Editing a nanobody against a Planctomycetota protein

The target is a dinitrogenase iron-molybdenum cofactor biosynthesis domain-containing protein from unclassified Planctomycetota.

Target sequence: MNPNDGRRRIALPLTGGRLAEHFGRCEQFVIYQTDPERGSVGPCEMVAAPPHQPGMLPGWLAEKGVDVIIARGMGPRAVREFESRGIEVVVGATDDHANTIILSYLSGDLASGGNVCDH

Starting nanobody, numbered sequentially rather than by an antibody scheme: EVKLVESGGGLVQPGGSLRLSCAASGSSVIMLIMGWYRQTPGKQRDLVADIMSFGGINYGDSVKGRFTISRDNTKNTVYLQMNSLKPEDTAVYYCYGVFTWTKIYWGQGTQVTVSS

Folding the sequences together gives this model.
């Protein structure tokens, strides 16, 4: 871990302003800049999901510098594709609201280090 | 250091309205997210509404359509207009604020009581 770049960019897929049921059919992503060690948030952005293409999202998010994707759920093939691009996958988020999810993640109430555990 | 200055709240009859406000006092920190959670005794805080610096707005399911969050474009101040209030809205409402590369700030809370 880089102490000067302990910051992580975290993407959440959205439909209708809420966490999407499936990451691959979302309308937008919200991307937070975070410093998990300090529990702080930097500038964030909303980006439209790219035109639909099978398998496009892991590469597209990696090009945007995304380090973590937090989703409701994800199939094992997709998890491997994200991880092959250096993107940690966190699944099992129970809240619909991205801001609440990110606050919980930063406070340590969600799983960290790429391992999702029951609450 | 940022301080959140909350105002509004109180006792109101069912069907009534209240307006909460929350202002970030202090230096030139840049607002990213501001809003409210609410808490009833024995329960965890639930999102009421928040607004992001780029304009994104979120509402909890139980308040959508009845509450409106808004922002003064020139300051770090947000407002929560609460209409059609119900006894179930009775709670302590906590303002919160997230500012660029700072810790998360919480207000001291404002009691809202909806009772006939």
């Amino acid at each position: 871990m880089n102490p000067n770049d302990g910051r992580r960019r975290i993407a959440l897929p959205l439909t209708g302003g809420r966490l999407a049921e499936h990451f691959g059919r979302c309308e937008q992503f919200v991307i937070y800049q975070t410093d998990p060690e300090r529990g702080s948030v930097g500038p964030c952005e909303m980006v439209a999901a790219p035109p639909h293409q099978p398998g496009m999202l892991p590469g597209w998010l990696a090009e945007k510098g995304v380090d973590v994707i937090i989703a409701r759920g994800m199939g094992p093939r997709a998890v491997r594709e994200f991880e092959s691009r250096g993107i940690e996958v966190v699944v099992g988020a129970t809240d619909d609201h991205a801001n609440t999810i990110i606050l919980s993640y930063l406070s340590g109430d969600l799983a960290s280090g790429g391992n999702v555990c029951d609450h | 250091e940022v301080k959140l200055v909350e105002s509004g709240g109180g006792l109101v009859q069912p069907g009534g309205s209240l307006r909460l406000s929350c202002a970030a006092s202090g230096s030139s920190v840049i607002m990213l997210i501001m809003g409210w959670y609410r808490q009833t005794p024995g329960k965890q805080r639930d999102l009421v509404a928040d607004i992001m610096s780029f304009g994104g707005i979120n509402y909890g399911d139980s308040v959508k359509g009845r509450f409106t969050i808004s922002r003064d474009n020139t300051k770090n101040t947000v407002y929560l207009q609460m209409n059609s209030l119900k006894p179930e809205d009775t709670a302590v409402y906590y303002c919160y604020g997230v500012f660029t590369w700072t810790k998360i700030y919480w207000g001291q809370g404002t009691q809202v009581t909806v009772s006939s």

All structures and binding outcomes here are computed, and none has been tested by experiment.

What does p.Ser28Ile do in the binder's CDR1 loop? Result: the variant ranks far worse than the starting design. Ser28 has no lasting contact with the target, yet with isoleucine there the model cannot place the binder reliably. Trading a small polar side chain for a branched, oily one might disturb the loop, but the contacts do not explain the loss.

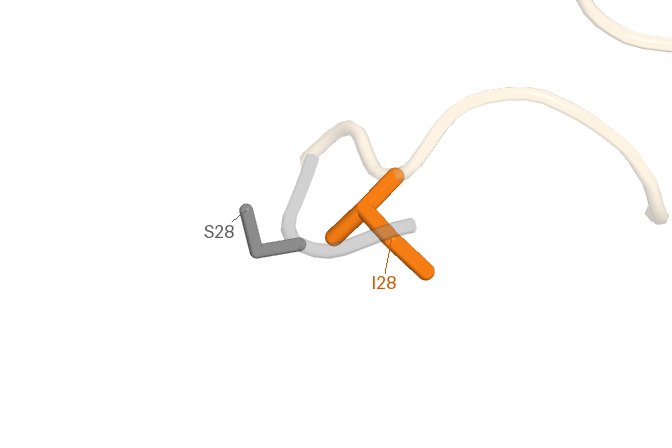
The p.Ser28Ile site, with the old side chain gray and the new one orange; target residues, blue in close-ups, are too distant to appear here. Here and below, any dashes link polar atoms that lie close in one sampled model; the description keeps to bonds found in a majority of the models.

How does p.Asp50Leu in CDR2 fare? Result: it is predicted to bind much worse. Binder Asp50 sits against target Asn99 and hydrogen-bonds to it, while the leucine variant has no dependable binding position. Leucine is similar in size, but its side chain cannot hydrogen-bond, which suggests that Asn99 needs a polar partner here.

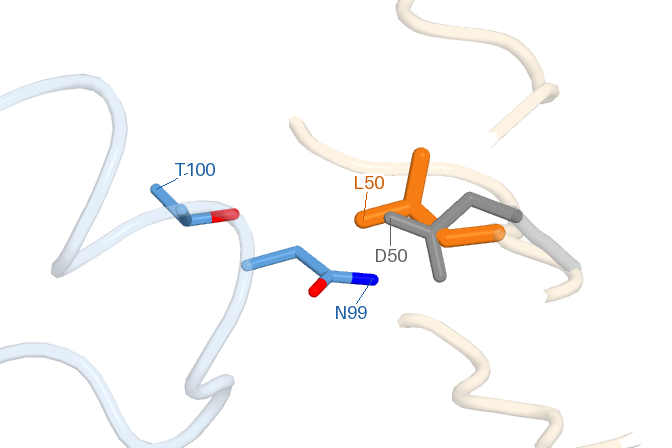
The p.Asp50Leu variant overlaid on the earlier design's pose, with target Asn99 and Thr100.

What happens with p.Ile104Gln in CDR3? Result: the edit is computed to be strongly unfavorable. Binder Ile104 makes a hydrophobic contact with target Leu103, and with glutamine the whole arrangement becomes uncertain. A flexible, polar amide is probably a poor substitute for hydrocarbon beside this leucine.

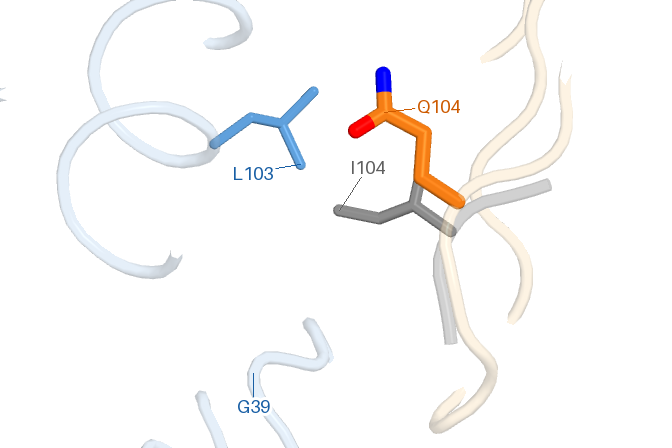
The p.Ile104Gln edit beside target Gly39 and Leu103.

Where does p.Ile33Tyr leave the design? Result: this CDR1 variant is a far poorer predicted binder. Binder Ile33 rests on target Asn99, whereas the tyrosine version yields no trustworthy complex. The likely difficulty is space, since a long, rigid aromatic side chain has to fit where a more compact one already reaches the target.

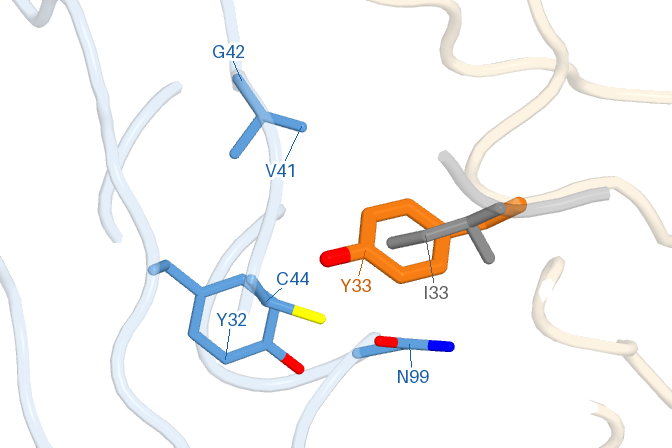
The p.Ile33Tyr edit among target Tyr32, Val41, Gly42, Cys44 and Asn99.

What is the effect of p.Tyr59Phe in CDR2? Result: by the model, this variant is much less likely to bind. Binder Tyr59 has a backbone hydrogen bond to target Arg18, and phenylalanine removes only the side-chain hydroxyl. Even so, the binder's placement becomes unreliable. That contact does not account for the drop, though the hydroxyl may have a role within the nanobody.

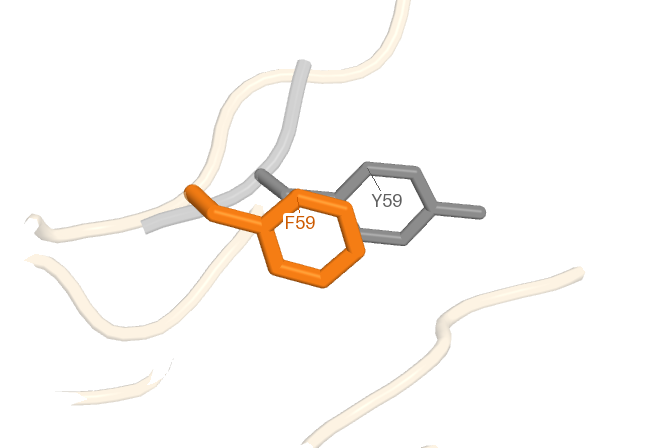
The p.Tyr59Phe site, with no target residue near enough to draw.

How does the design respond to p.Tyr96Ser, at the base of CDR3? Result: it ranks far worse. The ring of binder Tyr96 lies against target Leu103, and the serine variant has no clear docking position. Tiny, polar serine may offer too little nonpolar bulk, either to cover the leucine or to support neighboring binder residues.

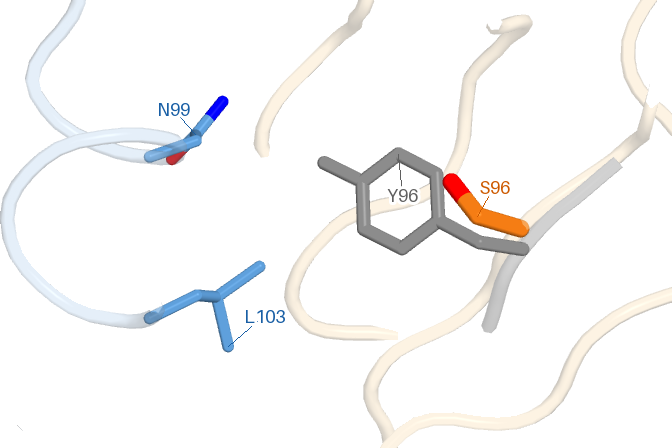
The p.Tyr96Ser edit near target Asn99 and Leu103.

What about p.Phe54Trp in CDR2? Result: predicted binding is much worse. Binder Phe54 leans on Cys44 and Met46 in a target strand, whose sulfur-containing side chains are good company for an aromatic ring. With tryptophan, the model finds no convincing fit. Both residues are aromatic, so the larger size or different shape of the double ring is a plausible cause.

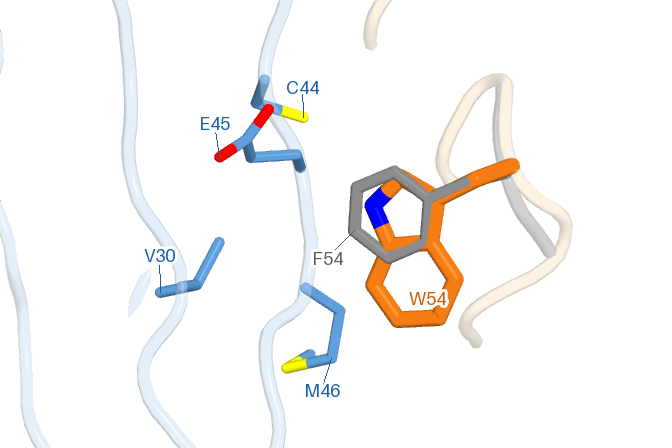
The p.Phe54Trp edit with target Val30, Cys44, Glu45 and Met46.

What comes of p.Trp101Tyr in CDR3? Result: the variant ranks far worse than the starting design, which is still the best design so far. Binder Trp101 spreads across target Arg7, Gln33, Thr34, Asp35, Val41, Gly42 and Pro43, and its backbone hydrogen-bonds to that of Val41. The tyrosine variant cannot be positioned with confidence. In this sequence, the smaller ring may be too little to anchor the loop.

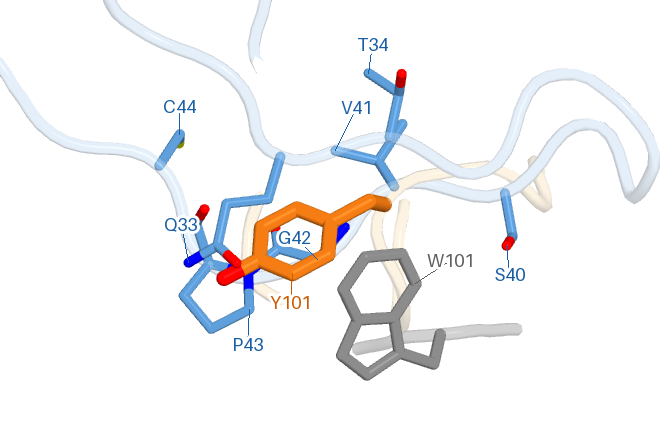
The p.Trp101Tyr variant overlaid on the earlier pose, with target Gln33, Thr34 and Ser40 through Cys44.

How does p.Thr100Glu in the binder's CDR3 compare? Result: it is predicted to bind better and becomes the best design so far. Binder Thr100 only grazes target Val41 and Pro43, while Glu100 settles against Pro43. No salt bridge appears, so the gain may come from glutamate's longer reach, which can bring its methylene groups up to the proline ring. Glu100 is carried forward.

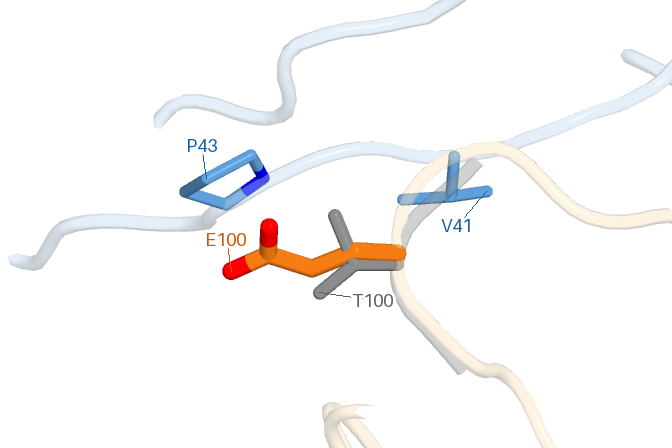
The p.Thr100Glu edit beside target Val41 and Pro43.

With Glu100 in place, what does p.Trp101Val do? Result: the edit is computed to be highly unfavorable and is not kept. Tryptophan covers target Arg7 and the strand segments Gln33 to Asp35 and Val41 to Pro43, while valine leaves the complex poorly defined. Its backbone could in principle keep the hydrogen bond to Val41, so the loss of a broad ring surface is the likelier explanation.

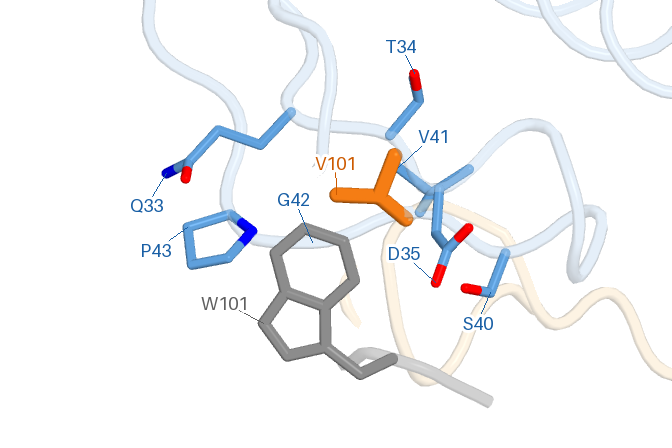
The p.Trp101Val variant overlaid on the earlier pose, with target Gln33 through Asp35 and Ser40 through Pro43.

What follows from p.Glu100Phe? Result: the variant is a much poorer predicted binder than the best design so far, so Glu100 stays. Glutamate's contact with target Pro43 gives way to an uncertain placement of the whole binder. Aromatic rings often stack well on proline, but this spot seems to suit a slender, flexible or polar side chain better than a rigid ring.

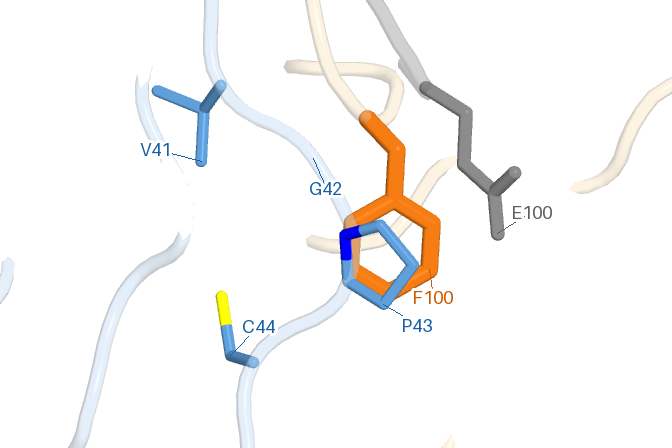
The p.Glu100Phe variant overlaid on the earlier pose, with target Val41, Gly42, Pro43 and Cys44.

What does p.Leu32Val change in the binder's CDR1? Result: the variant ranks better, and the best design so far now carries both Val32 and Glu100. Binder Leu32 presses on target Val41 and Gly42, whereas the shorter valine only brushes those residues and Cys44. Elsewhere, binder Phe54 gains a contact with target Glu45. One reading is that trimming this side chain lets the neighboring CDR2 loop sit more comfortably on the target strand.

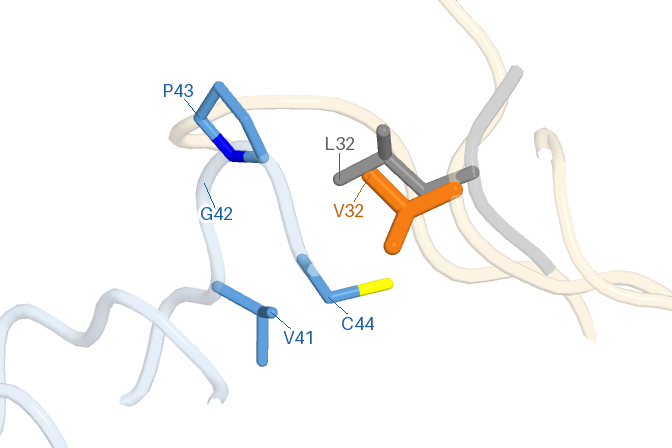
The p.Leu32Val edit next to target Val41, Gly42, Pro43 and Cys44.

How does p.Trp101Tyr fare alongside Val32 and Glu100? Result: it ranks about level with the best design so far, which keeps Trp101. Tyrosine touches the same target residues as tryptophan, retains the backbone hydrogen bond with Val41 and adds a hydrogen bond to Gln33. Binder Val32 now rests on target Gly42, binder Val98 shifts from target Val41 to Leu103, and binder Tyr96 loses its contact with that leucine.

The same edit ranks far worse in the starting sequence. The edits at binder positions 32 and 100 may steady the interface enough to accept a smaller ring, though this comparison cannot credit either one alone.

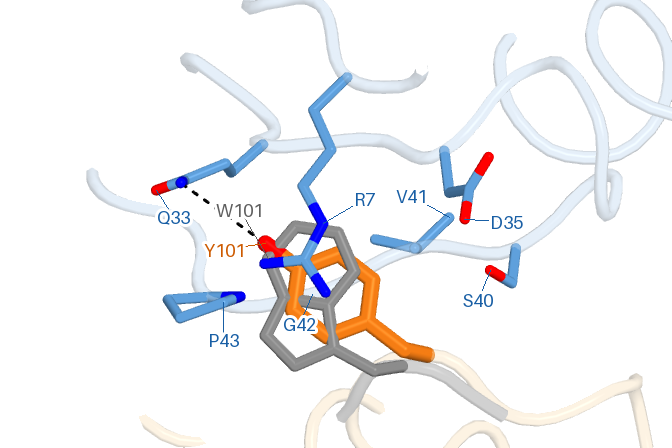
The p.Trp101Tyr edit with target Arg7, Gln33, Asp35 and Ser40 through Pro43.

What is the outcome of p.Thr102Tyr in CDR3? Result: the model makes this variant far less likely to bind, and it is set aside. Binder Thr102 skims target Gly39, Ser40 and Val41, and with tyrosine no reliable binding mode emerges. A light contact need not mean there is room to fill, and the ring may crowd the target strand.

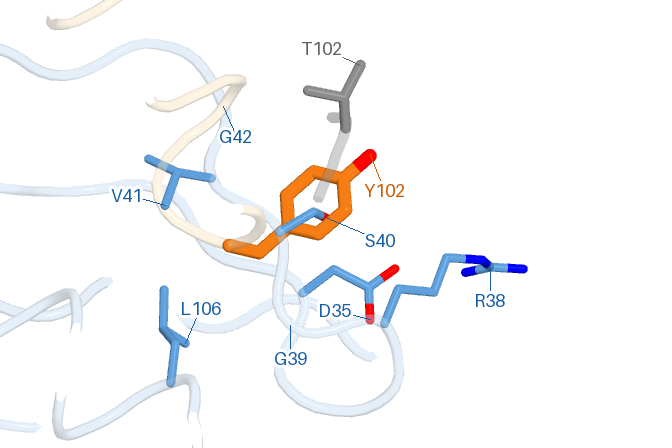
The p.Thr102Tyr variant overlaid on the earlier pose, with target Asp35, Arg38 through Gly42, and Leu106.

How does p.Phe99Val, in the same loop, turn out? Result: it is predicted to bind far worse, so Phe99 remains. Phenylalanine and valine both make only glancing contact with target Val41, which leaves the drop unexplained. The ring may help hold CDR3 in shape from within the binder.

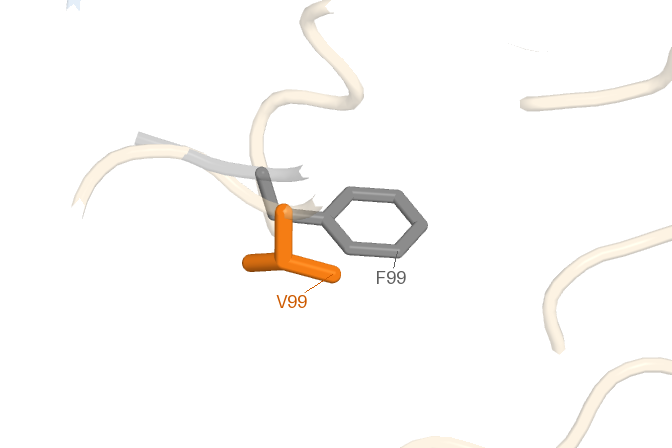
The p.Phe99Val site, with no target residue within drawing range.

What happens with p.Tyr96Thr? Result: predicted binding is essentially unchanged, and the best design so far keeps Tyr96. Threonine gives up the ring's contact with target Leu103 and makes no steady contact of its own, but binder Val98 now reaches that leucine and may compensate.

An aromatic ring is therefore not required here in this sequence. Threonine's extra methyl group and preference for strands could explain why it fares better than serine. However, the serine variant also lacks Val32 and Glu100, so the surrounding sequence could equally be responsible.

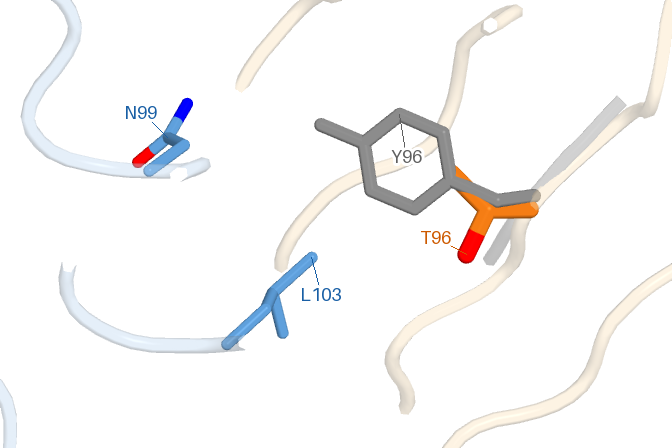
The p.Tyr96Thr edit near target Asn99 and Leu103.

What does p.Val32Tyr do in the binder's CDR1? Result: it is computed to be very unfavorable, and Val32 is retained. Valine sits lightly by target Val41, Gly42 and Cys44, while tyrosine leaves the binder's position in doubt. Since valine also ranks above leucine, limited room beside this strand is a reasonable inference.

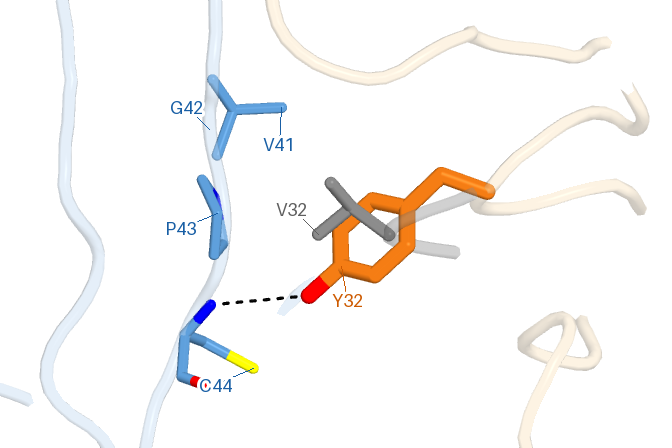
The p.Val32Tyr edit beside target Val41, Gly42, Pro43 and Cys44.

The best design overall combines p.Leu32Val and p.Thr100Glu. It ranks far better than the starting nanobody, and its interface is predicted with confidence.

Final sequence: EVKLVESGGGLVQPGGSLRLSCAASGSSVIMVIMGWYRQTPGKQRDLVADIMSFGGINYGDSVKGRFTISRDNTKNTVYLQMNSLKPEDTAVYYCYGVFEWTKIYWGQGTQVTVSS

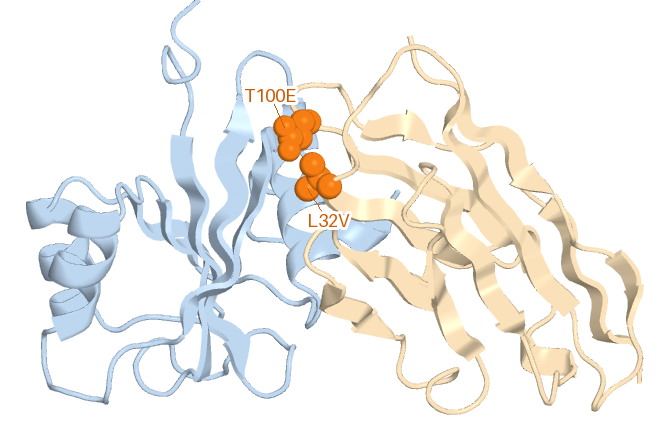
The whole final complex, with the target pale blue, the binder pale orange and the side chains from p.Leu32Val and p.Thr100Glu as orange spheres.

Against this target, the predictions favor a binder that fits closely along the strand from Val41 to Met46. Binder position 101 needs a broad aromatic side chain, with its backbone bonded to target Val41. Tryptophan serves throughout, and tyrosine matches it only in the design carrying Val32 and Glu100. Along the same strand, the preferred binder residues are phenylalanine at 54, glutamate at 100 against target Pro43, and a compact valine at 32.

On the target's helix, the predictions favor polar Asp50 and aliphatic Ile33 from the binder against Asn99, and hydrophobic Ile104 against Leu103. Binder position 96 accepts tyrosine or threonine in the final sequence. The modeled interface also includes a hydrogen bond from binder Tyr37 to target Thr100 and a salt bridge from binder Asp61 to target Arg18, though no variant tests either.

By the model, the changes to avoid in the binder are added aromatic bulk at 32, 33, 54, 100 and 102, a small side chain at 101, a nonpolar one at 50 and a polar one at 104. Serine at 96 is also a risk. Ser28, Tyr59 and Phe99 are best left alone, since the edit tried at each is predicted to be very costly even though these side chains have little contact with the target.